Q: The starting design is a nanobody against a methyltransferase FkbM domain-containing protein.

Target: MVDLNRFEKQIYCQNGEAGILEAIFRRIGTTNKFYVEFGSSFDGSECNTRFFREKRGWSGILMDAEAALPIIGKEFVTAENINFLFEKYKVPGEFDLLSIDIDGNDYWVWKALRAEYSPRVVVIEYNANVPVNRSAVVEYDPHFRWDDTDYYGASLLALTELAATKGYSLLGCESRGINAFFVRNDLVKDNFALRDIQEVYKPPRYEREGGGLGHHPSGRAMKNLR

Starting nanobody: QVQLVESGGRLVQTGGSLRLSCAASGDTFSDLNMGWFRQAPGKEREFVAAISWNGRSTYYADSVAGRFTISRDNAKNTVALQMNSLKPEDTAIYYCAAVRSGSGSAEYRYWGQGTQVTVSS

Modelled complex:
Amino acid sequence: MVDLNRFEKQIYCQNGEAGILEAIFRRIGTTNKFYVEFGSSFDGSECNTRFFREKRGWSGILMDAEAALPIIGKEFVTAENINFLFEKYKVPGEFDLLSIDIDGNDYWVWKALRAEYSPRVVVIEYNANVPVNRSAVVEYDPHFRWDDTDYYGASLLALTELAATKGYSLLGCESRGINAFFVRNDLVKDNFALRDIQEVYKPPRYEREGGGLGHHPSGRAMKNLR
Amino acid sequence: QVQLVESGGRLVQTGGSLRLSCAASGDTFSDLNMGWFRQAPGKEREFVAAISWNGRSTYYADSVAGRFTISRDNAKNTVALQMNSLKPEDTAIYYCAAVRSGSGSAEYRYWGQGTQVTVSS
């Protein structure tokens, strides 16, 4: 099976996500070309959906707690408000892409999203500083703020287990160890040969201030889910 | 254009209950997400509760969760706030607010004039 990492191309996204997403949608097609992105940055300039909005005719909803432009909803997304927000913005039940990058509660927000909201593809940040064999997540805190350490989000295994409960399968990770890509299970047959998590896991390949790879150790314990 | 008029604010004793109502006119009420906010003297206005345009989702500030219930009646173009187990710290002017559903600004655009709630000890 063709390795999705060979399609990486950084176009307005932080890493190679735009190319990976384009390769996925070439295989599964699109429906309404509608996206929802949490954590689009304050001005939407560096995010996973900009390429599709500007170059592929997609439309959708952008949300960020620090939004500075009218195109972006100024929202602090939590497990308590995500379903209200999806209704507030009239997000359709079926749509093409959900992108989650809110620097902490990513797992909990996705977990809280009602099953009637059924994106075909989910891209979500994972904590690559956690080993692939560990299922761990930060304690839920609706007021969470990331402190530039390795205490954020959830391990790839935790997200993969969550995805399975929602009817999604892991396709891969981009090469720098930041984002994981999931596809809805009904789209796997005839489009993808799923690989084992150890084969798709990418360790942190990003530099931290002061040198080294990944984020600084926080000394804080993440919650083990099993 | 939306006009919002709150009613029902009054003096109540600690532990009491009170129901606020907000009547909406002007725009299609069924397209509006509704919220309640409050402002105590010397404090900034704070979020209390919200309900989606279709009524399917609600959420509450931590300080009122379990005590307050927001509801809406799209046939009557009203939103209500049922306030139970009232405390002196709930004393404030309560404002009804609205924002149109769909893409656009996240901020509530339409505001009522407010109704005073006073909780005595």

How does it sit?

A: Its CDR2 loop lies against the target's helical Phe84 and Glu87 and reaches Arg114 and Glu116. CDR1 and CDR3 meet target Lys88 and Lys90, and CDR3 also touches the loop around Gly73. Numbering is sequential along each chain, not an antibody scheme. All structures and binding changes here are computed, not measured.

Q: Which way do S57R and S101I together shift affinity?

A: Sharply downward, by prediction. Binder Ser57 rests against target Phe84 and hydrogen-bonds to Glu87 and Arg114, while binder Ser101 bonds to target Lys90. The mutant cannot be placed reliably, and neither mutation can be singled out.

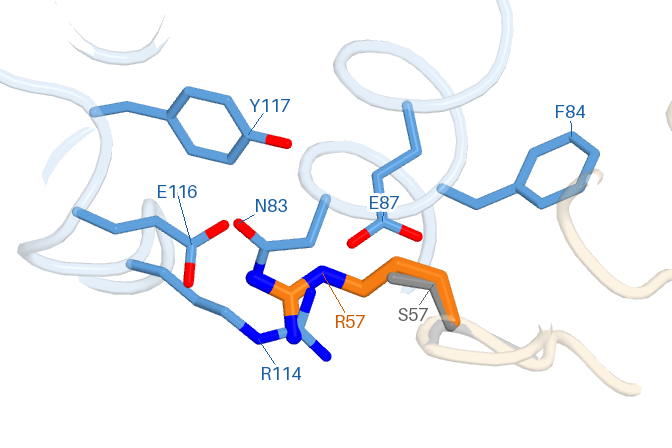
S57R overlaid on the earlier pose near Phe84, Glu87 and Arg114, with the old side chain gray, the new one orange and target residues blue. These views use one predicted model apiece and draw its polar contacts as dashes; the description keeps to bonds found in a majority of the models.

Q: What's the binding verdict on S57Y?

A: Unfavorable: much weaker predicted binding, with no dependable pose. Serine fits between target Phe84, Glu87 and Arg114, where a tyrosine ring is probably too large to keep the same hydrogen bonds.

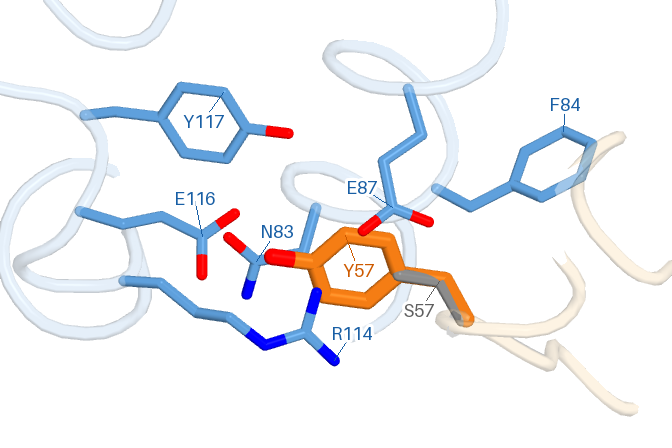
S57Y overlaid on the earlier pose near target Phe84, Glu87 and Arg114.

Q: Is binding impaired by W53I with T58R?

A: Yes, severely, in the prediction. Binder Trp53 bonds to the backbone of target Glu87 and leans on Lys90, whereas binder Thr58 only grazes target Glu80. Isoleucine lacks tryptophan's broad ring and its hydrogen-bond donor, but the mutant's placement is uncertain and either mutation could contribute.

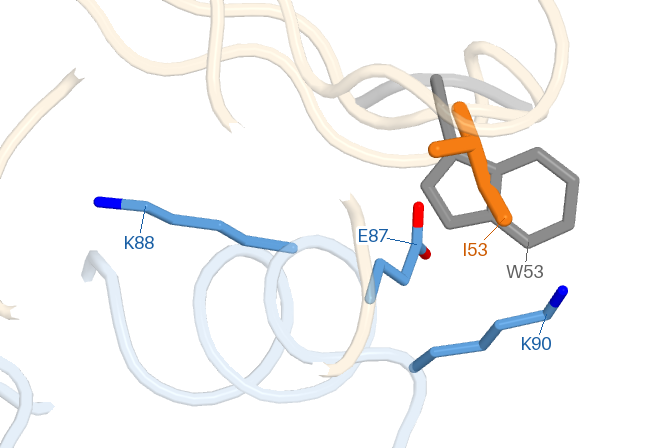
W53I beside target Glu87, Lys88 and Lys90.

Q: True or false: S52R with S103G would boost affinity.

A: False; computed affinity falls steeply, and no clear pose emerges. Binder Ser52 nestles against target Phe84 and bonds to Glu87, while binder Ser103 hardly reaches the target. Arginine may crowd the helix, though the pair doesn't isolate that effect.

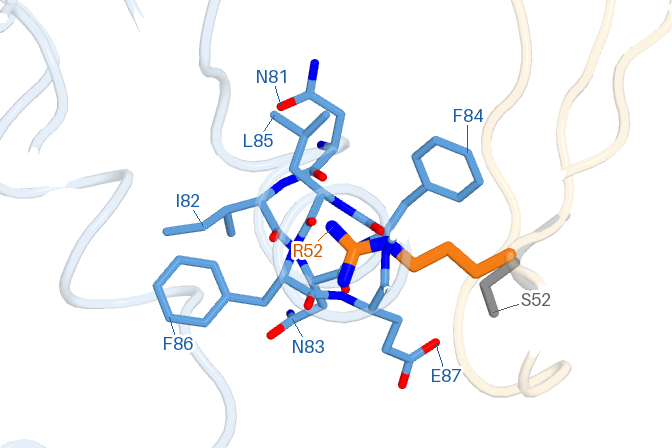
S52R overlaid on the earlier pose near target Phe84, Glu87 and Lys88.

Q: Would you expect S52V to destabilise the complex?

A: Yes, it is predicted to be far less stable, with no settled arrangement. Valine adds a branch and removes the hydroxyl that can bond to target Glu87, suggesting that this position needs something both small and polar.

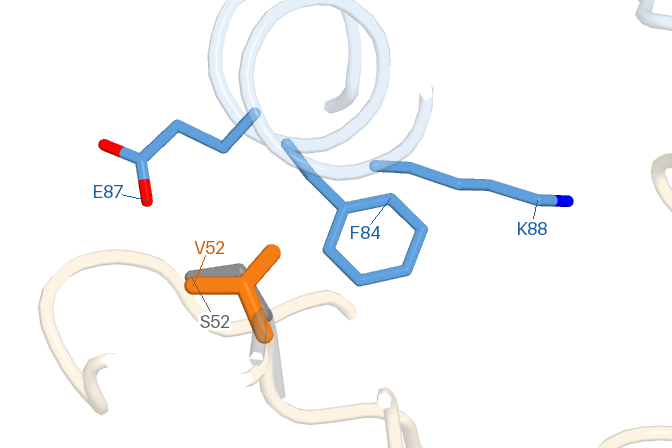
S52V beside target Phe84, Glu87 and Lys88.

Q: Should I expect G102Y with G104R to boost binding?

A: No, expect a large decline. Binder Gly102 makes a backbone hydrogen bond with target Lys88, and binder Gly104 skims target Pro70 and Tyr89. Replacing both glycines may restrict the shape of CDR3, but there is no trustworthy pose to confirm it.

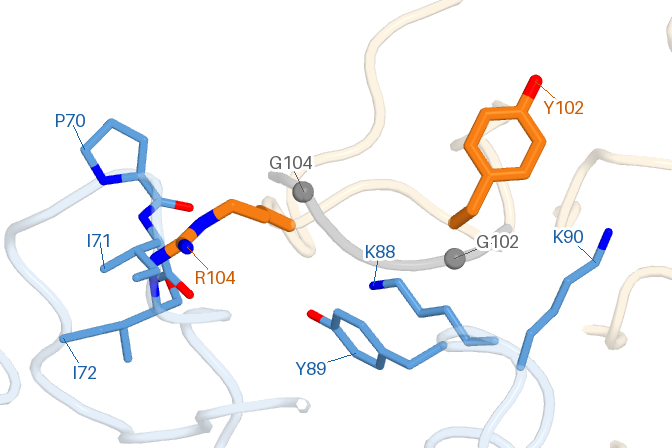
G102Y and G104R overlaid on the earlier pose near target Pro70, Lys88 and Tyr89.

Q: Predict the direction in which D31N shifts affinity.

A: Downward; predicted affinity drops greatly and the pose becomes uncertain. Asp31 in CDR1 forms a salt bridge with target Lys90, which neutral asparagine cannot make. The lost charge may matter here, though that doesn't prove the bridge essential.

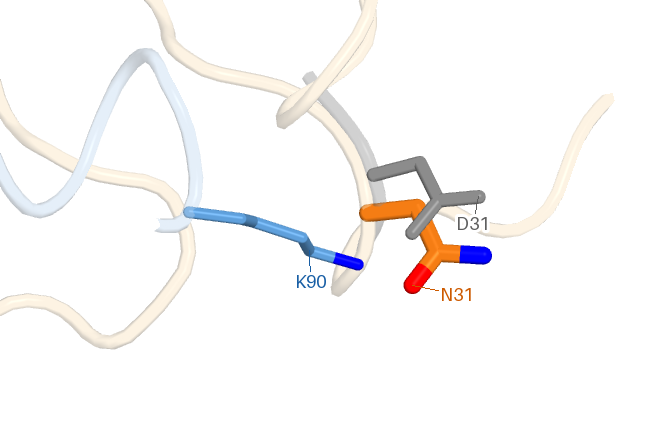
D31N beside target Lys90.

Q: What's the verdict on A106G?

A: Favorable: stronger predicted binding, so this mutant becomes the running best. Binder residue 106 gives up its packing against target Gly73, Lys74 and Glu75 but keeps its backbone bond to Lys88. Binder Gly104 and Ser105 gain backbone bonds with target Gly73 and Pro70, respectively, perhaps because losing the methyl lets CDR3 settle closer. The gain comes despite losing the binder's Asp31 salt bridge.

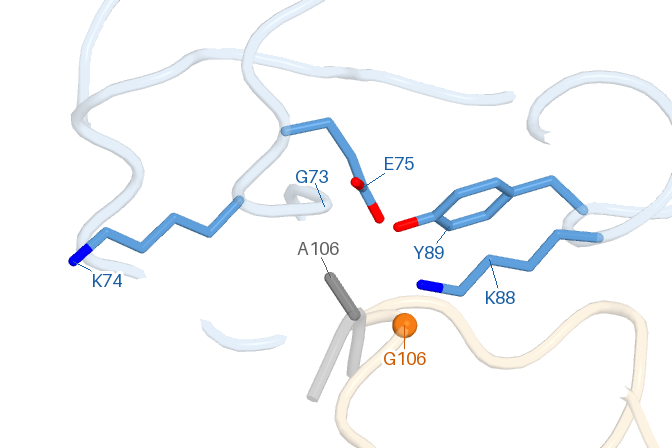
A106G beside target Gly73, Lys74, Glu75 and Lys88.

Q: Is binding impaired by S105P?

A: No, it's roughly preserved in the prediction. Proline still lies against target Pro70 but, lacking a backbone NH, trades the backbone bond there for one with Lys74. The binder's Asp31 salt bridge also returns. With no clear gain, the running best keeps serine.

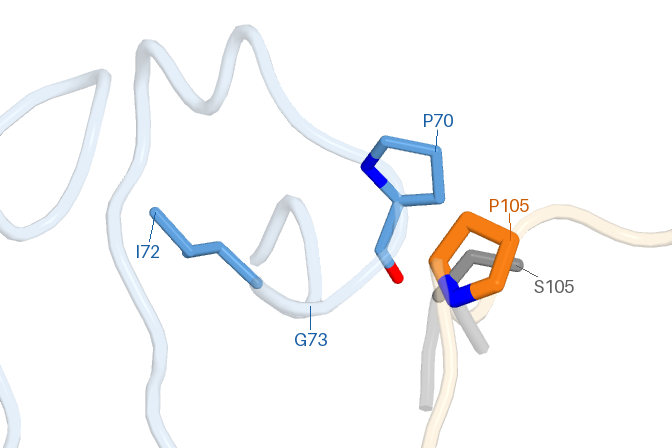
S105P beside target Pro70, Ile72 and Gly73.

Q: True or false: R56S would boost affinity.

A: False; modelled affinity goes far down. In the running best, Arg56 forms salt bridges with target Glu87 and Glu116, whereas serine offers only a hydrogen bond to Glu87. Pairing with those acids apparently outweighs arginine's closeness to the target's positive Arg114.

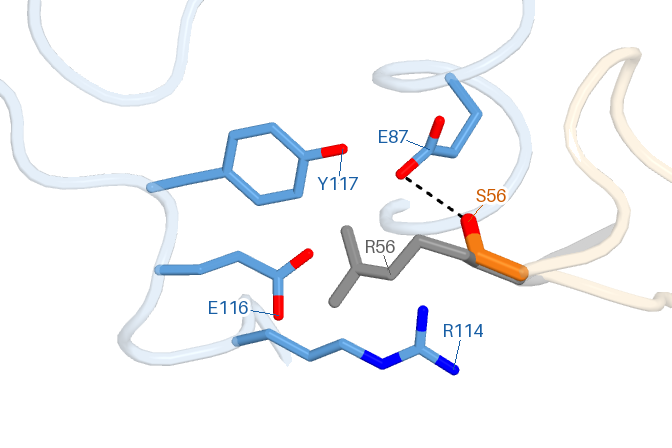
R56S beside target Glu87, Arg114 and Glu116.

Q: Would you expect N54T with S103T to destabilise the complex?

A: No, it is predicted to be stabilised, and both mutations join the running best. Binder Thr54 keeps the hydrogen bond to target Glu87 and adds packing against it, while binder Thr103, like the serine, just brushes target Tyr89. Elsewhere in the binder, Ser52 regains its Glu87 bond, Asp31 regains its bridge, and Asn33 swaps a bond to target Lys88 for contact with Phe84. Neither mutation can take sole credit.

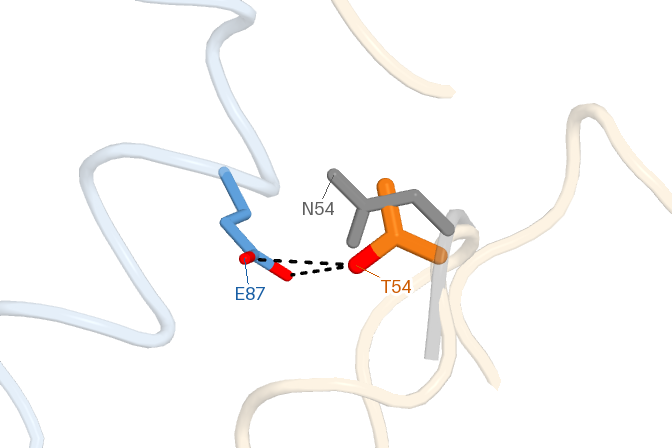
N54T beside target Glu87.

Q: Should I expect G102Y alone to boost binding?

A: No, expect a steep decline. The backbone bond with target Lys88 survives, but the ring adds no contact. Binder Arg56 loses its bridge to target Glu87, and binder Ser105 exchanges a bond to target Tyr89 for one with Lys74. Bulk here may disturb the wider fit.

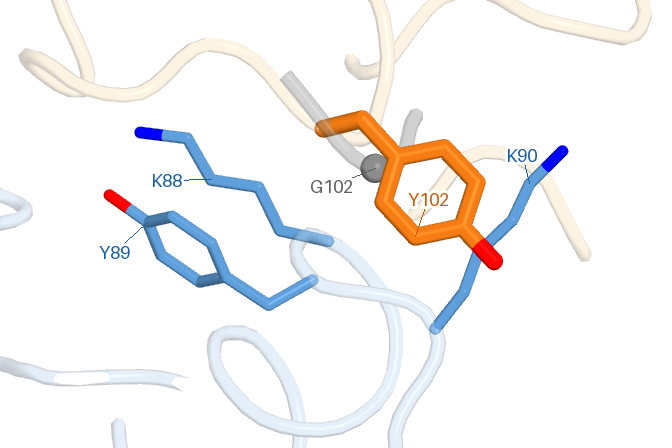
G102Y beside target Lys88, Tyr89 and Lys90.

Q: Which way do S101A and G104L shift affinity?

A: Upward; predicted affinity rises, and both are carried forward. Binder Ala101 stays against target Lys90. Where Gly104 in the running best only skims the target, leucine packs against Ile71 and makes a backbone bond with Gly73. Binder Asn33 returns from target Phe84 to its Lys88 bond, while the Asp31 bridge and Ser105's bond to target Tyr89 disappear. The new hydrophobic contact plausibly helps, but its effect isn't isolated.

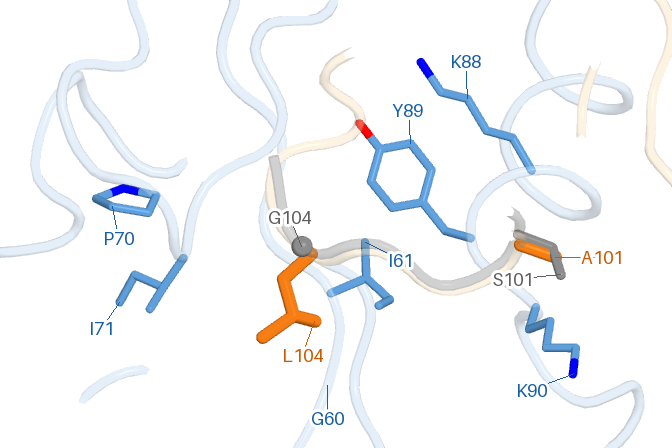
S101A and G104L near target Ile71, Tyr89 and Lys90.

Q: What's the binding verdict on G102E?

A: Unfavorable: weaker computed binding. Glutamate keeps the backbone bond with target Lys88 and adds packing and a salt bridge with Lys90, so the contacts don't explain the loss. Since tyrosine also fares poorly, the loop may need glycine's backbone freedom.

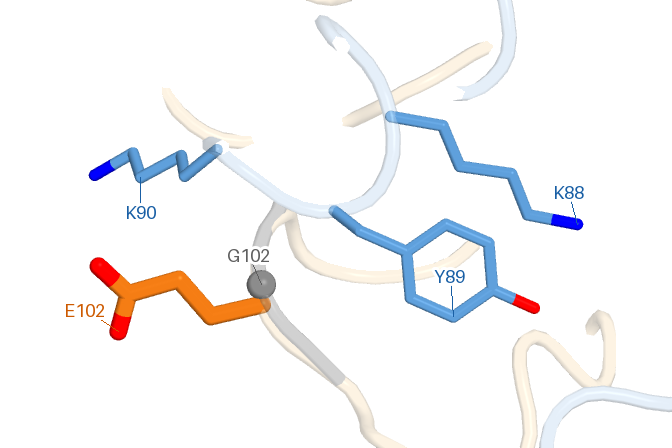
G102E beside target Lys88, Tyr89 and Lys90.

Q: Is binding impaired by G102R with G106K?

A: Yes, the predicted loss is large, and the mutant has no convincing placement. Both binder glycines hold target Lys88 through their backbones. Long, positive side chains could crowd the loop or repel the target's nearby lysines.

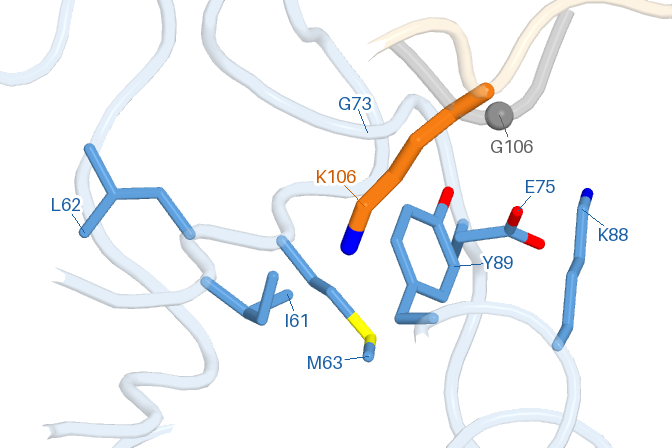
G106K overlaid on the earlier pose near target Gly73, Glu75 and Lys88.

Q: True or false: T58R with G102E would boost affinity.

A: False; predicted affinity drops sharply. Binder Glu102 again bridges to target Lys90, while binder Arg58 loses threonine's faint touch on target Glu80 and finds no stable partner. The drop exceeds that for G102E alone, suggesting that T58R adds a cost the contacts don't explain.

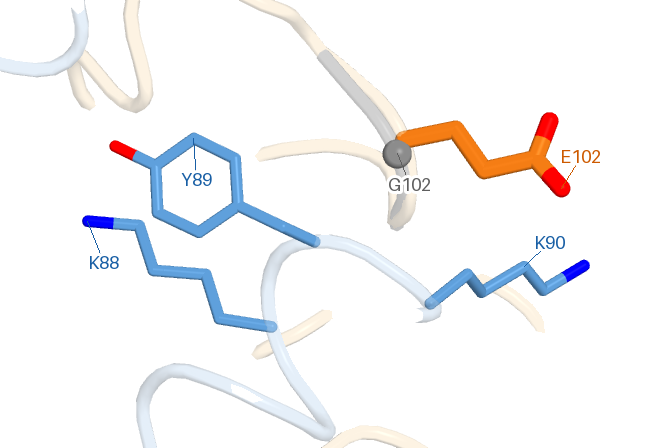
G102E near target Lys88, Tyr89 and Lys90.

Q: Would you expect A101V with S105T to destabilise the complex?

A: Yes, greatly, according to the prediction. Binder Val101 still touches target Lys90. Binder Thr105 stays against target Pro70 but bonds to Tyr89 instead. Meanwhile, binder Trp53 shifts its packing from target Lys90 to Glu87, and binder Asp62 gains packing against target His143. The branched side chains may distort CDR3, though their effects can't be separated.

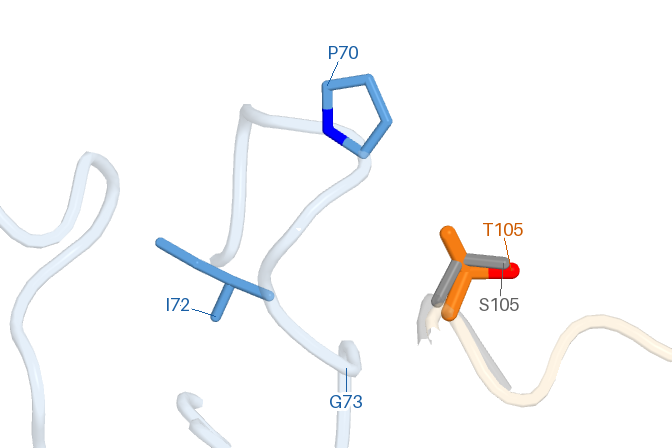
S105T beside target Pro70, Ile72 and Gly73.

Q: Which design is best overall?

A: The one carrying N54T, S101A, S103T, G104L and A106G. It is predicted to bind far better than the start, with a confidently modelled interface.

Final nanobody: QVQLVESGGRLVQTGGSLRLSCAASGDTFSDLNMGWFRQAPGKEREFVAAISWTGRSTYYADSVAGRFTISRDNAKNTVALQMNSLKPEDTAIYYCAAVRAGTLSGEYRYWGQGTQVTVSS

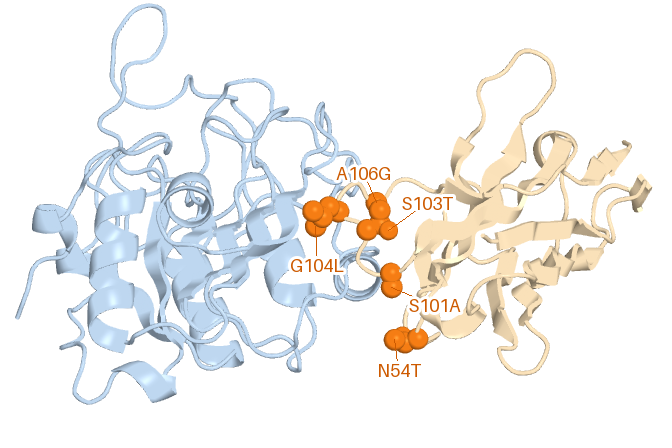
The final complex, with the target pale blue, the binder pale orange and side chains that differ from the start as orange spheres.

Q: What does this target want from a binder?

A: The predictions favor a CDR2 fitted closely around target Phe84 and Glu87. That means small, polar serines at binder positions 52 and 57, and arginine at 56 to pair with target Glu87 and Glu116. The best design also sets Trp53 against target Lys90, Thr54 against Glu87, Ala50 and Tyr59 against Phe84, and Asn33 against Lys88, though their separate contributions are unknown.

In CDR3, they favor glycines at 102 and 106, whose backbones bond to target Lys88. A small Ala101 and a hydrophobic Leu104 reaching target Ile71 are favored as a pair, and binder position 105 accepts serine or proline.

They disfavor larger side chains at binder positions 52, 57 and 102, arginine at 58, and Val101 combined with Thr105. Asp31 is safer kept, although the best design lacks its salt bridge. As G102E shows, adding a salt bridge does not guarantee stronger predicted binding.